# Fitting a minibinder to a DUF1036 protein

The starting design is a helical minibinder of 94 residues, set against a DUF1036 domain-containing protein from Bacteroidaceae. All structures and binding effects here are computed, and none has been tested experimentally.

Target: MKSTIIEGVEYKLTPIKKENKTVALFILTMPKNNSWNGKWTGEGNLYAYSQVAFRRGKPIYSNLKEGNFYYDFGDGWVANVEVRYVTPSESKKIMRKSKGFCGYTWMCDEIMKLGRIRTVTERRADNVQTT

Starting binder: MSLDDLVKVLEKLKKLMKSKGVKNFAESLQEFIEIIKDDDIDPEKKKQYIIYSLKDIIMRLEFIVEFDDDFNKDDKKKLDETIDFFEEMIKELQ

A model of the two together, with the target as the first chain:
């Protein structure tokens, strides 16, 4: 513990503690110049989403770990979702840089529920689909 | 509820986000409004785009309500009501 003296009085200097990391931030990276319905629907390739990761000091999602999660669409496009635990202050800063809406928040749900993003093949096998 | 009602709610949300300095979100909301109003877009594809975009917006609003202290209690109450409206709109569109 550091201290200083001002006017003959000793003051103890307490280190500034980092805020607790209570937010899981999902940073979705997509290729630039993507379009939807033939129109430009976003700027750049960064989309950020957040979830409360901890309540009362306990993790809400037992499967959720930090890292990079990839989804191959099967046509040469690969999404990357980075999961990062941050403080609310850090998440607010990053979230305010996010632009556009991409419709891929389901990948965040997969990671939260399963701890990974299932492949196209696995999703078909797990959900008997008639589409 | 109508797409005109949705646009009115989005305009109010955009103004609130601008007033709080959430500029990129406000710009994204403006682009969304322009797409909703674009009569050249296939109606079924526009509907799908609206559903996906509203789900993204809800997730972002839930974060603001929980963690963003630049928004006061009254603002957060209005955002909760806005989330409810968007959820109902998604149900009607599906």
């Amino acid at each position: 513990m550091k201290s200083t003296i001002i006017e003959g009085v000793e003051y103890k200097l307490t280190p500034i503690k980092k805020e607790n990391k209570t937010v899981a931030l999902f940073i979705l990276t997509m290729p630039k110049n993507n379009s939807w319905n033939g129109k430009w629907t976003g700027e750049g390739n960064l989309y950020a989403y957040s979830q409360v990761a901890f309540r009362r000091g306990k993790p809400i999602y037992s499967n959720l770990k930090e890292g990079n999660f990839y989804y191959d669409f099967g046509d040469g496009w690969v999404a990357n979702v980075e999961v990062r635990y941050v403080t609310p202050s850090e998440s607010k800063k990053i979230m305010r840089k996010s632009k556009g809406f991409c419709g891929y928040t389901w990948m965040c749900d997969e990671i939260m529920k399963l701890g990974r993003i299932r492949t196209v093949t696995e999703r078909r096998a797990d959900n008997v689909q008639t589409t | 509820m109508s797409l005109d009602d949705l646009v009115k709610v989005l305009e109010k949300l955009k103004k609130l986000m601008k007033s709080k300095g959430v500029k990129n979100f406000a710009e994204s909301l403006q682009e969304f409004i322009e797409i909703i109003k674009d009569d050249d877009i296939d109606p079924e594809k526009k509907k799908q785009y609206i559903i996906y975009s509203l789900k993204d917006i809800i997730m972002r609003l839930e974060f603001i309500v929980e963690f963003d202290d630049d928004f006061n209690k009254d603002d957060k109450k209005k955002l909760d009501e806005t989330i409810d409206f968007f959820e109902e709109m998604i149900k009607e569109l599906q």

The binder's second and third helices surround the target's Phe101, a loop residue. On one side, binder Asp68, Asp69 and Asp70 form salt bridges with a target helix carrying Lys92 and Arg96. On the other, the binder meets target Trp36 and Lys39. Each variant makes replacements in the incumbent, the best binder so far.

## The central loop and neighboring strand

Problem: Ser28 hydrogen-bonds to the target's Gly100 backbone and touches Phe101, Lys45 rests against target Trp36 and Asn37, and Lys46 grazes Trp36. With Ser28 to Tyr, Lys45 to Asn and Lys46 to Leu, does the binder become less sticky?

Solution: Yes, it is predicted to be less sticky. Tyr28 meets target Lys99 instead, positions 45 and 46 disengage, and several binder residues lose Phe101. The bulky ring may disturb the fit around the loop.

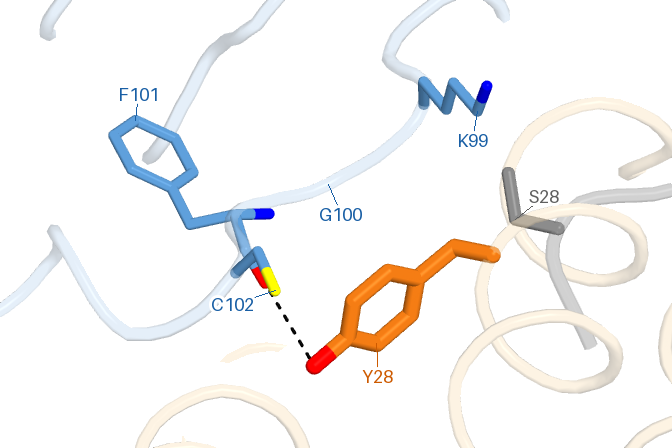
Ser28 to Tyr near target Lys99, Gly100 and Phe101, with the old side chain gray, the new orange and the target blue. Dashes in these pictures mark polar contacts in a single prediction; the text follows the consensus of the predictions, so the two can differ.

Problem: Glu31 has no lasting contact, Tyr52 touches target Gly103, and Phe63 lies against target Ser50, Ser91 and Lys92. Should we expect Glu31 to Leu, Tyr52 to Asn and Phe63 to Gly to change binding?

Solution: Predicted binding changes for the better, and this becomes the incumbent. Leu31 and Asn52 hold nothing steadily, Gly63 just brushes target Ser50, and the binder's Lys20 backbone gains a hydrogen bond to target Arg96. With so much packing lost, the contacts hardly explain the gain.

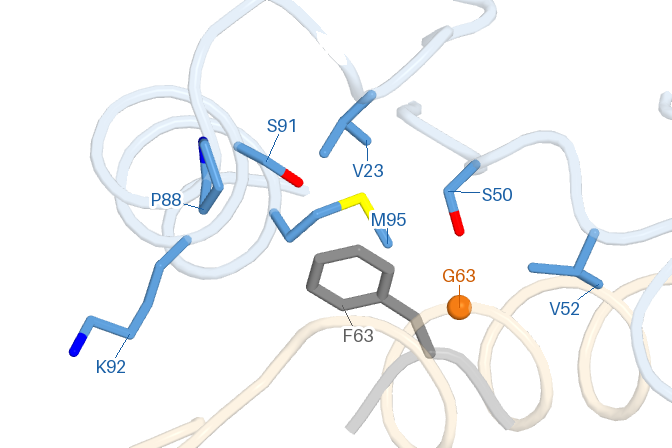
Phe63 to Gly near target Ser50, Ser91 and Lys92.

Problem: Phe32 and Ser53 touch target Phe101, while Arg60 hydrogen-bonds to target Ser98 and the Met95 backbone. Do Phe32 to Val, Ser53 to Asn and Arg60 to Asn help or harm?

Solution: They greatly harm modeled binding. Val32 and Asn53 still touch Phe101, but Asn60 bonds to the target's Gly100 backbone instead, perhaps being too short to reach Met95.

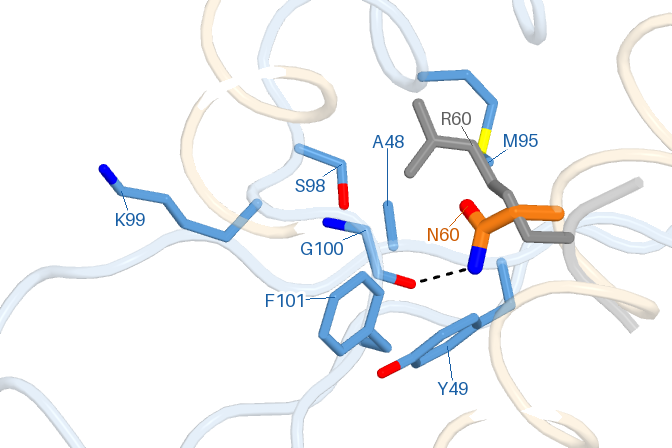
Arg60 to Asn near target Met95, Ser98 and Gly100.

## The charged flanks

Problem: Glu66 touches target Val52 and pairs with Arg55. With Glu66 to Tyr, is the binder less sticky?

Solution: No, it is predicted to be about equally sticky, so the incumbent stays. Tyr66 lies against target Val52 and Pro59, and new packing may offset the lost salt bridge.

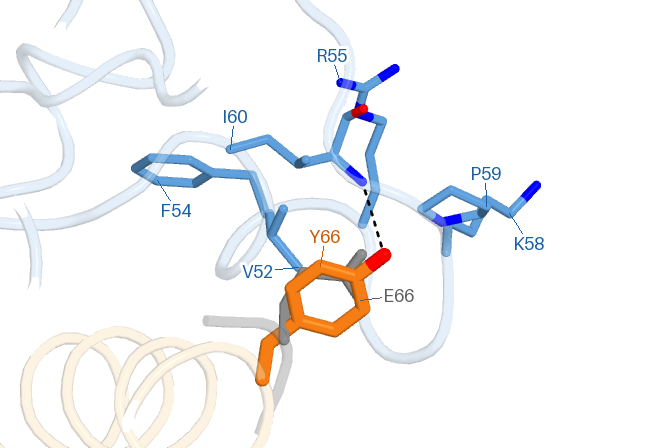
Glu66 to Tyr near target Val52, Arg55 and Pro59.

Problem: Target Arg96 meets the binder's Lys20 backbone, brushes Gly21 and pairs with Asp68. Will Lys20 to Arg, Gly21 to Ala and Asp68 to Glu leave binding intact?

Solution: No, computed binding becomes far worse. No reliable bound arrangement emerges, so the cause is unclear. Even conservative replacements might upset loop geometry.

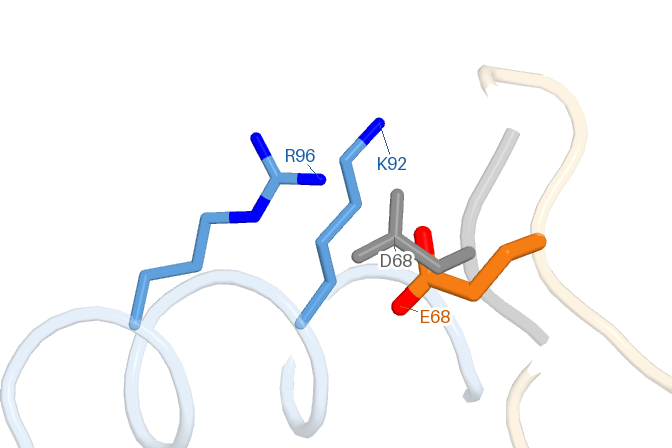
Asp68 to Glu near target Lys92 and Arg96.

## The target's exposed backbone

Problem: Ser28 now bonds to the target's Lys99 backbone, Asn52 has no steady partner, and Arg60 contacts target Tyr49, Met95 and Ser98. Do Ser28 to Asn, Asn52 to Tyr and Arg60 to Tyr help or harm?

Solution: They help predicted binding, and all three carry forward. Asn28 bonds to the target backbone at both Lys99 and Phe101, and the restored Tyr52 regains Gly103. Tyr60 keeps the Met95 backbone bond while lying against target Tyr49, Met95, Ser98 and Gly100. Extra hydrogen bonding and broader packing may both contribute.

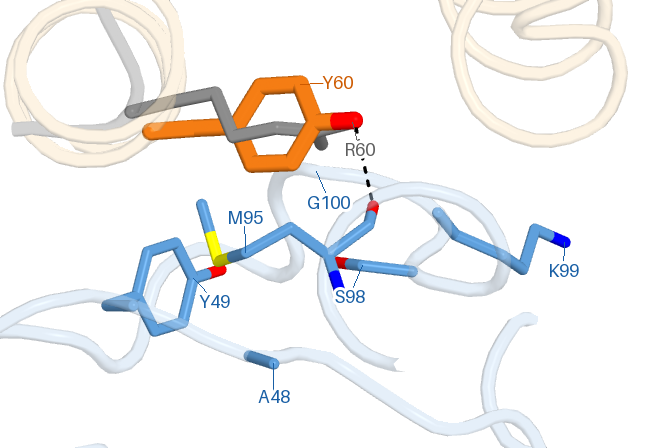
Arg60 to Tyr near target Tyr49, Met95 and Ser98.

Problem: Asn24 bonds to the target's Lys97 backbone, Tyr60 covers the Met95 patch, and Asp80 has no steady contact. With Asn24 to Tyr, Tyr60 to Arg and Asp80 to Asn, does the grip weaken?

Solution: Yes, the modeled grip is much weaker. Tyr24 loses the backbone bond, Arg60 lacks tyrosine's packing against target Tyr49 and Ser98, and Asn80 remains unengaged. Either loss could matter.

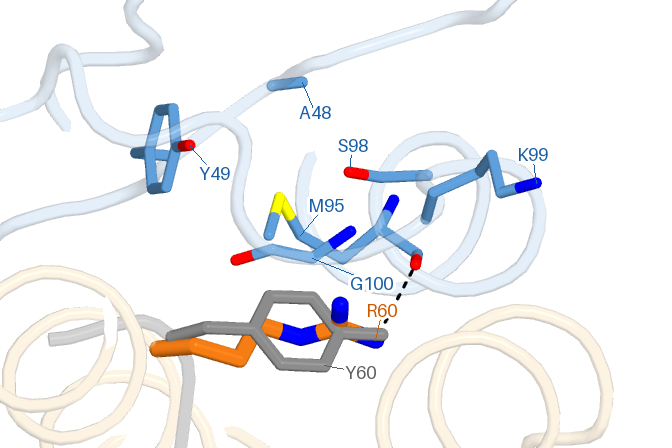
Tyr60 to Arg near target Tyr49, Met95 and Gly100.

Problem: Phe25 lies along target Lys99 through Phe101, Asp56 bonds to the target backbone from Cys102 through Thr105, and Ile83 lacks a steady partner. Should Phe25 to Tyr, Asp56 to Pro and Ile83 to Lys change binding?

Solution: Yes, predicted binding falls sharply. Tyr25 loses Phe101, Lys83 finds no partner, and Pro56 merely touches target Tyr49 and Thr105. Proline cannot reproduce the carboxylate's hydrogen bonds and may also distort the helix.

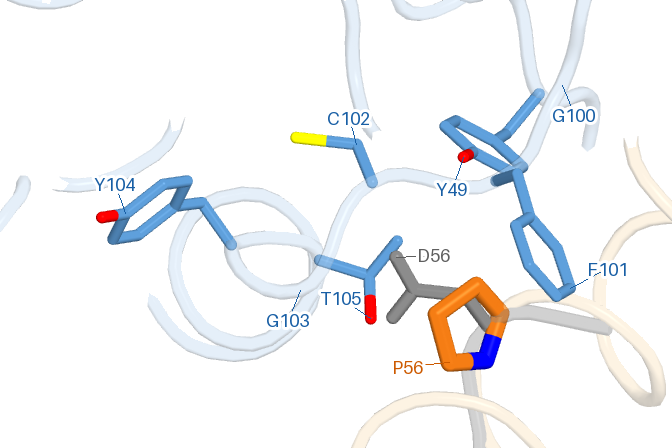
Asp56 to Pro near target Tyr49 and Gly100 through Thr105.

## The rim and the aromatic contacts

Problem: Ile35 has no steady contact, Ser53 touches target Phe101, and Glu62 skims target Val52 and Ala53. Do Ile35 to Val, Ser53 to Pro and Glu62 to Asp help or harm?

Solution: Neither, really, in the prediction, and the incumbent remains. Val35 and Pro53 reach target Trp36, while Asp62 pairs with target Arg55, Arg56 and Lys58. Those salt bridges may barely repay the cost of displacing water.

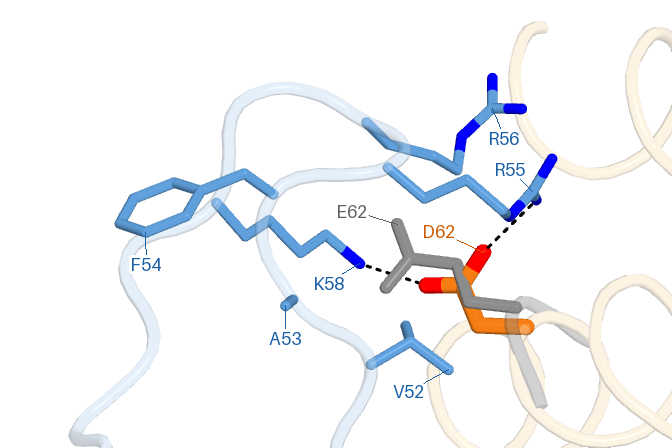
Glu62 to Asp near target Arg55, Arg56 and Lys58.

Problem: Phe32 touches target Phe101, Tyr60 covers the Met95 patch, and Phe67 meets target Val23, Ser50 and Val52. With Phe32 to His, Tyr60 to Ser and Phe67 to His, is the binder less sticky?

Solution: Yes, it is predicted to be far less sticky. Its placement becomes uncertain, plausibly because three large aromatic side chains give way to smaller, more polar ones.

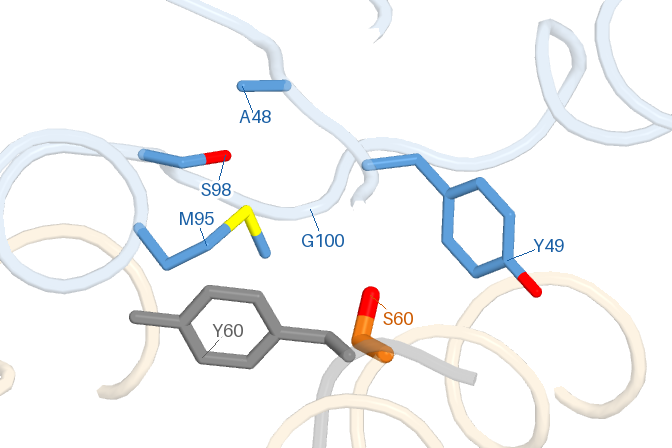
Tyr60 to Ser near target Tyr49, Met95 and Ser98.

Problem: Asn24 contacts target Lys97 and Lys99, Phe32 meets target Phe101, and the binder's own Tyr49 touches target Trp36. Will Asn24 to His, Phe32 to Arg and Tyr49 to Glu leave binding intact?

Solution: No, computed binding is much worse, with no dependable complex to inspect. Charged side chains probably suit these aromatic partners poorly, though His24 could also contribute.

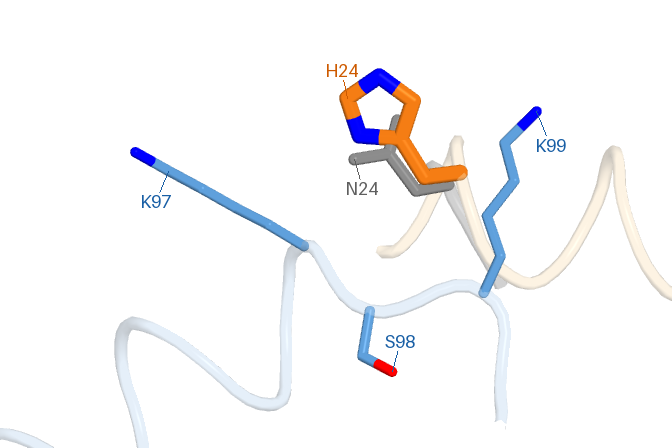
Asn24 to His near target Lys97, Ser98 and Lys99.

Problem: Glu62 only skims target Val52 and Ala53. Does Glu62 to Asp, alone, help or harm?

Solution: Neither: predicted binding barely moves, and the incumbent stands. Asp62 touches target Ala53 and Arg55 without the earlier salt bridges, suggesting that either acid serves here.

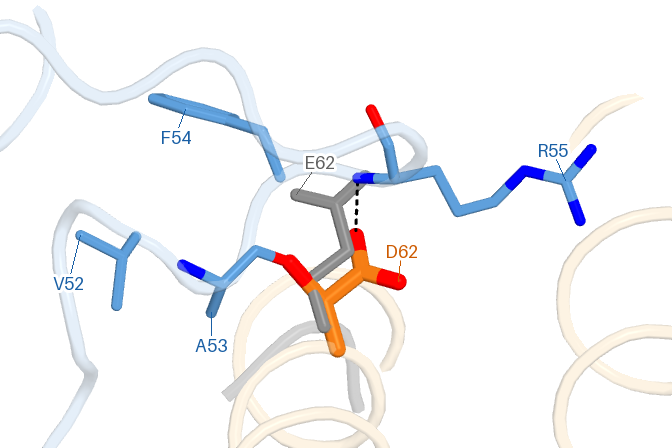
Glu62 to Asp near target Val52, Ala53 and Arg55.

## Where the second helix meets the loop

Problem: Asn28 bonds to the target backbone at Lys99 and Phe101. With Asn28 to Tyr, does the binder hold less tightly?

Solution: Yes, far less tightly in the model. Tyr28 touches Phe101 but loses both bonds, and binder Asn24 lets go of target Lys97. This isolated replacement suggests that position 28 needs a compact hydrogen-bonding group, consistent with the first variant.

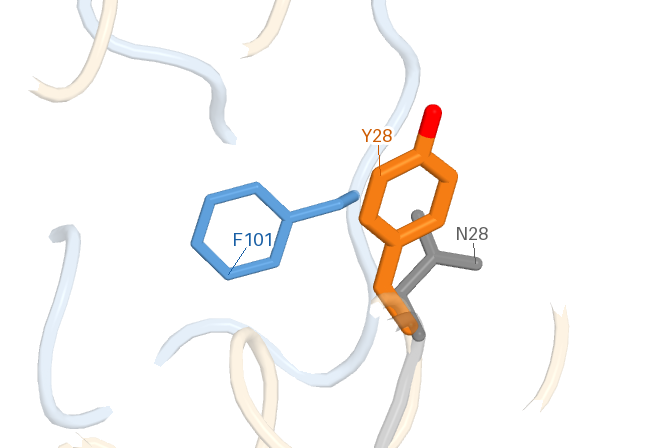
Asn28 to Tyr near target Phe101, with the old binder laid onto the new pose.

Problem: Asn24 holds target Lys97, Phe25 lines target Lys99 through Phe101, and Asp56 bonds along the backbone beyond them. Should Asn24 to Trp, Phe25 to Tyr and Asp56 to Thr change binding?

Solution: Yes, expected binding deteriorates greatly. No trustworthy pose results, but neutral threonine probably cannot sustain aspartate's hydrogen-bond network.

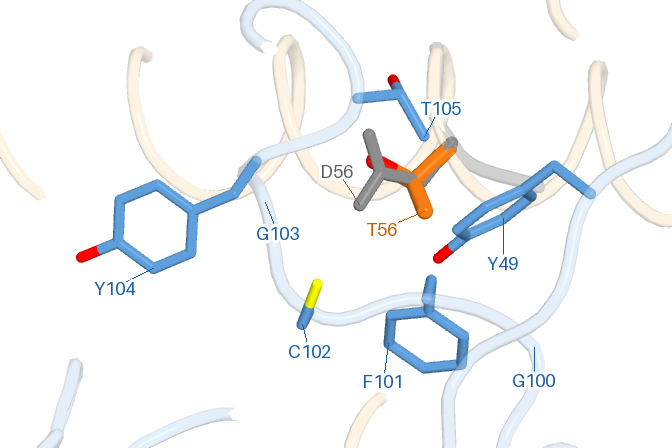
Asp56 to Thr near target Cys102 through Thr105, with the variant laid onto the earlier design's pose.

Problem: The Lys20 backbone bonds to target Arg96, Phe25 lines target Lys99 through Phe101, and Tyr52 touches target Gly103. Do Lys20 to His, Phe25 to Tyr and Tyr52 to Thr help or harm?

Solution: They harm predicted binding. His20 keeps its bond, but Tyr25 loses Lys99 and Thr52 scarcely reaches Gly103. Binder Asn24 and Asn28 each lose a bond to the target backbone, suggesting a looser fit.

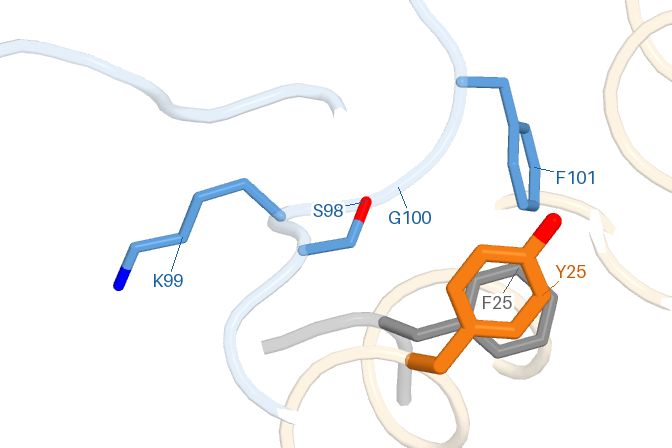
Phe25 to Tyr near target Lys99, Gly100 and Phe101.

Problem: Asn24 touches target Lys97 and Lys99 and bonds to the Lys97 backbone. With Asn24 to Pro, does the binder become less sticky?

Solution: No, it is predicted to be stickier, and becomes the incumbent. Pro24 touches both lysines without the bond, while binder Met59 gains target Cys108. Proline often suits the start of a helix, and its rigidity may steady this one.

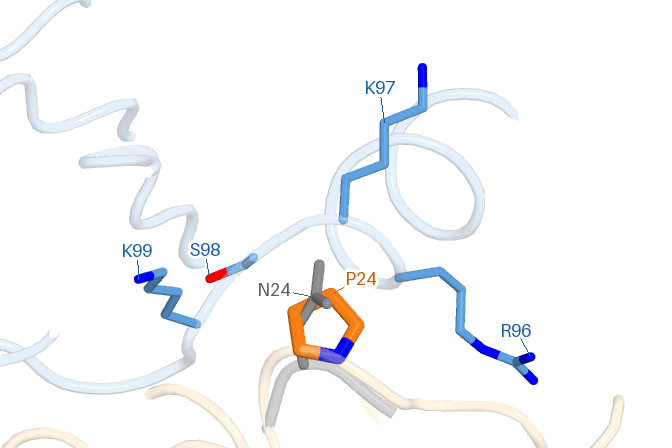
Asn24 to Pro near target Lys97 and Lys99.

## The whole interface

This incumbent is the best design overall, with far better predicted binding than the start. It differs by Pro24, Asn28, Leu31, Tyr60 and Gly63.

Final binder: MSLDDLVKVLEKLKKLMKSKGVKPFAENLQLFIEIIKDDDIDPEKKKQYIIYSLKDIIMYLEGIVEFDDDFNKDDKKKLDETIDFFEEMIKELQ

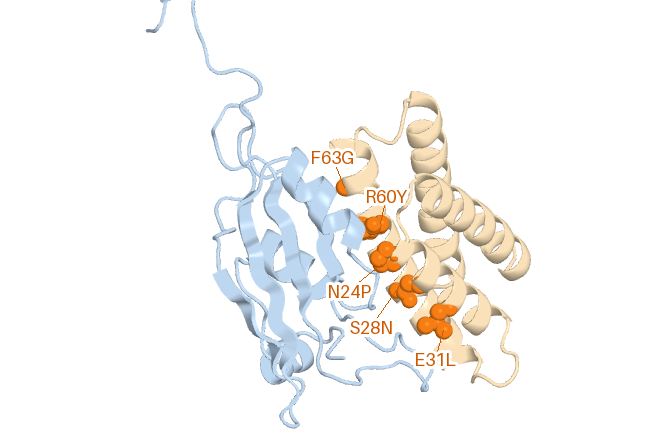
The final complex, with the target pale blue, the binder pale orange and side chains that differ from the start as orange spheres.

The predictions favor a binder that surrounds target Phe101 with nonpolar side chains (Phe25, Leu29, Phe32 and Ile57) and hydrogen-bonds to the nearby backbone through compact Asn28 and Asp56. They also favor proline at binder position 24 and designs with aromatic rings at 60 and 67. Of these preferences, only those at 24 and 28 rest on single replacements. Leu31 and Gly63 arrive together, so their separate worth is unknown, while 62 and 66 tolerate the alternatives tried.

The predictions argue against a bulky ring at 28 and, less directly, against tyrosine at 25, losing the carboxylate at 56, or putting small or charged side chains at the central aromatic contacts.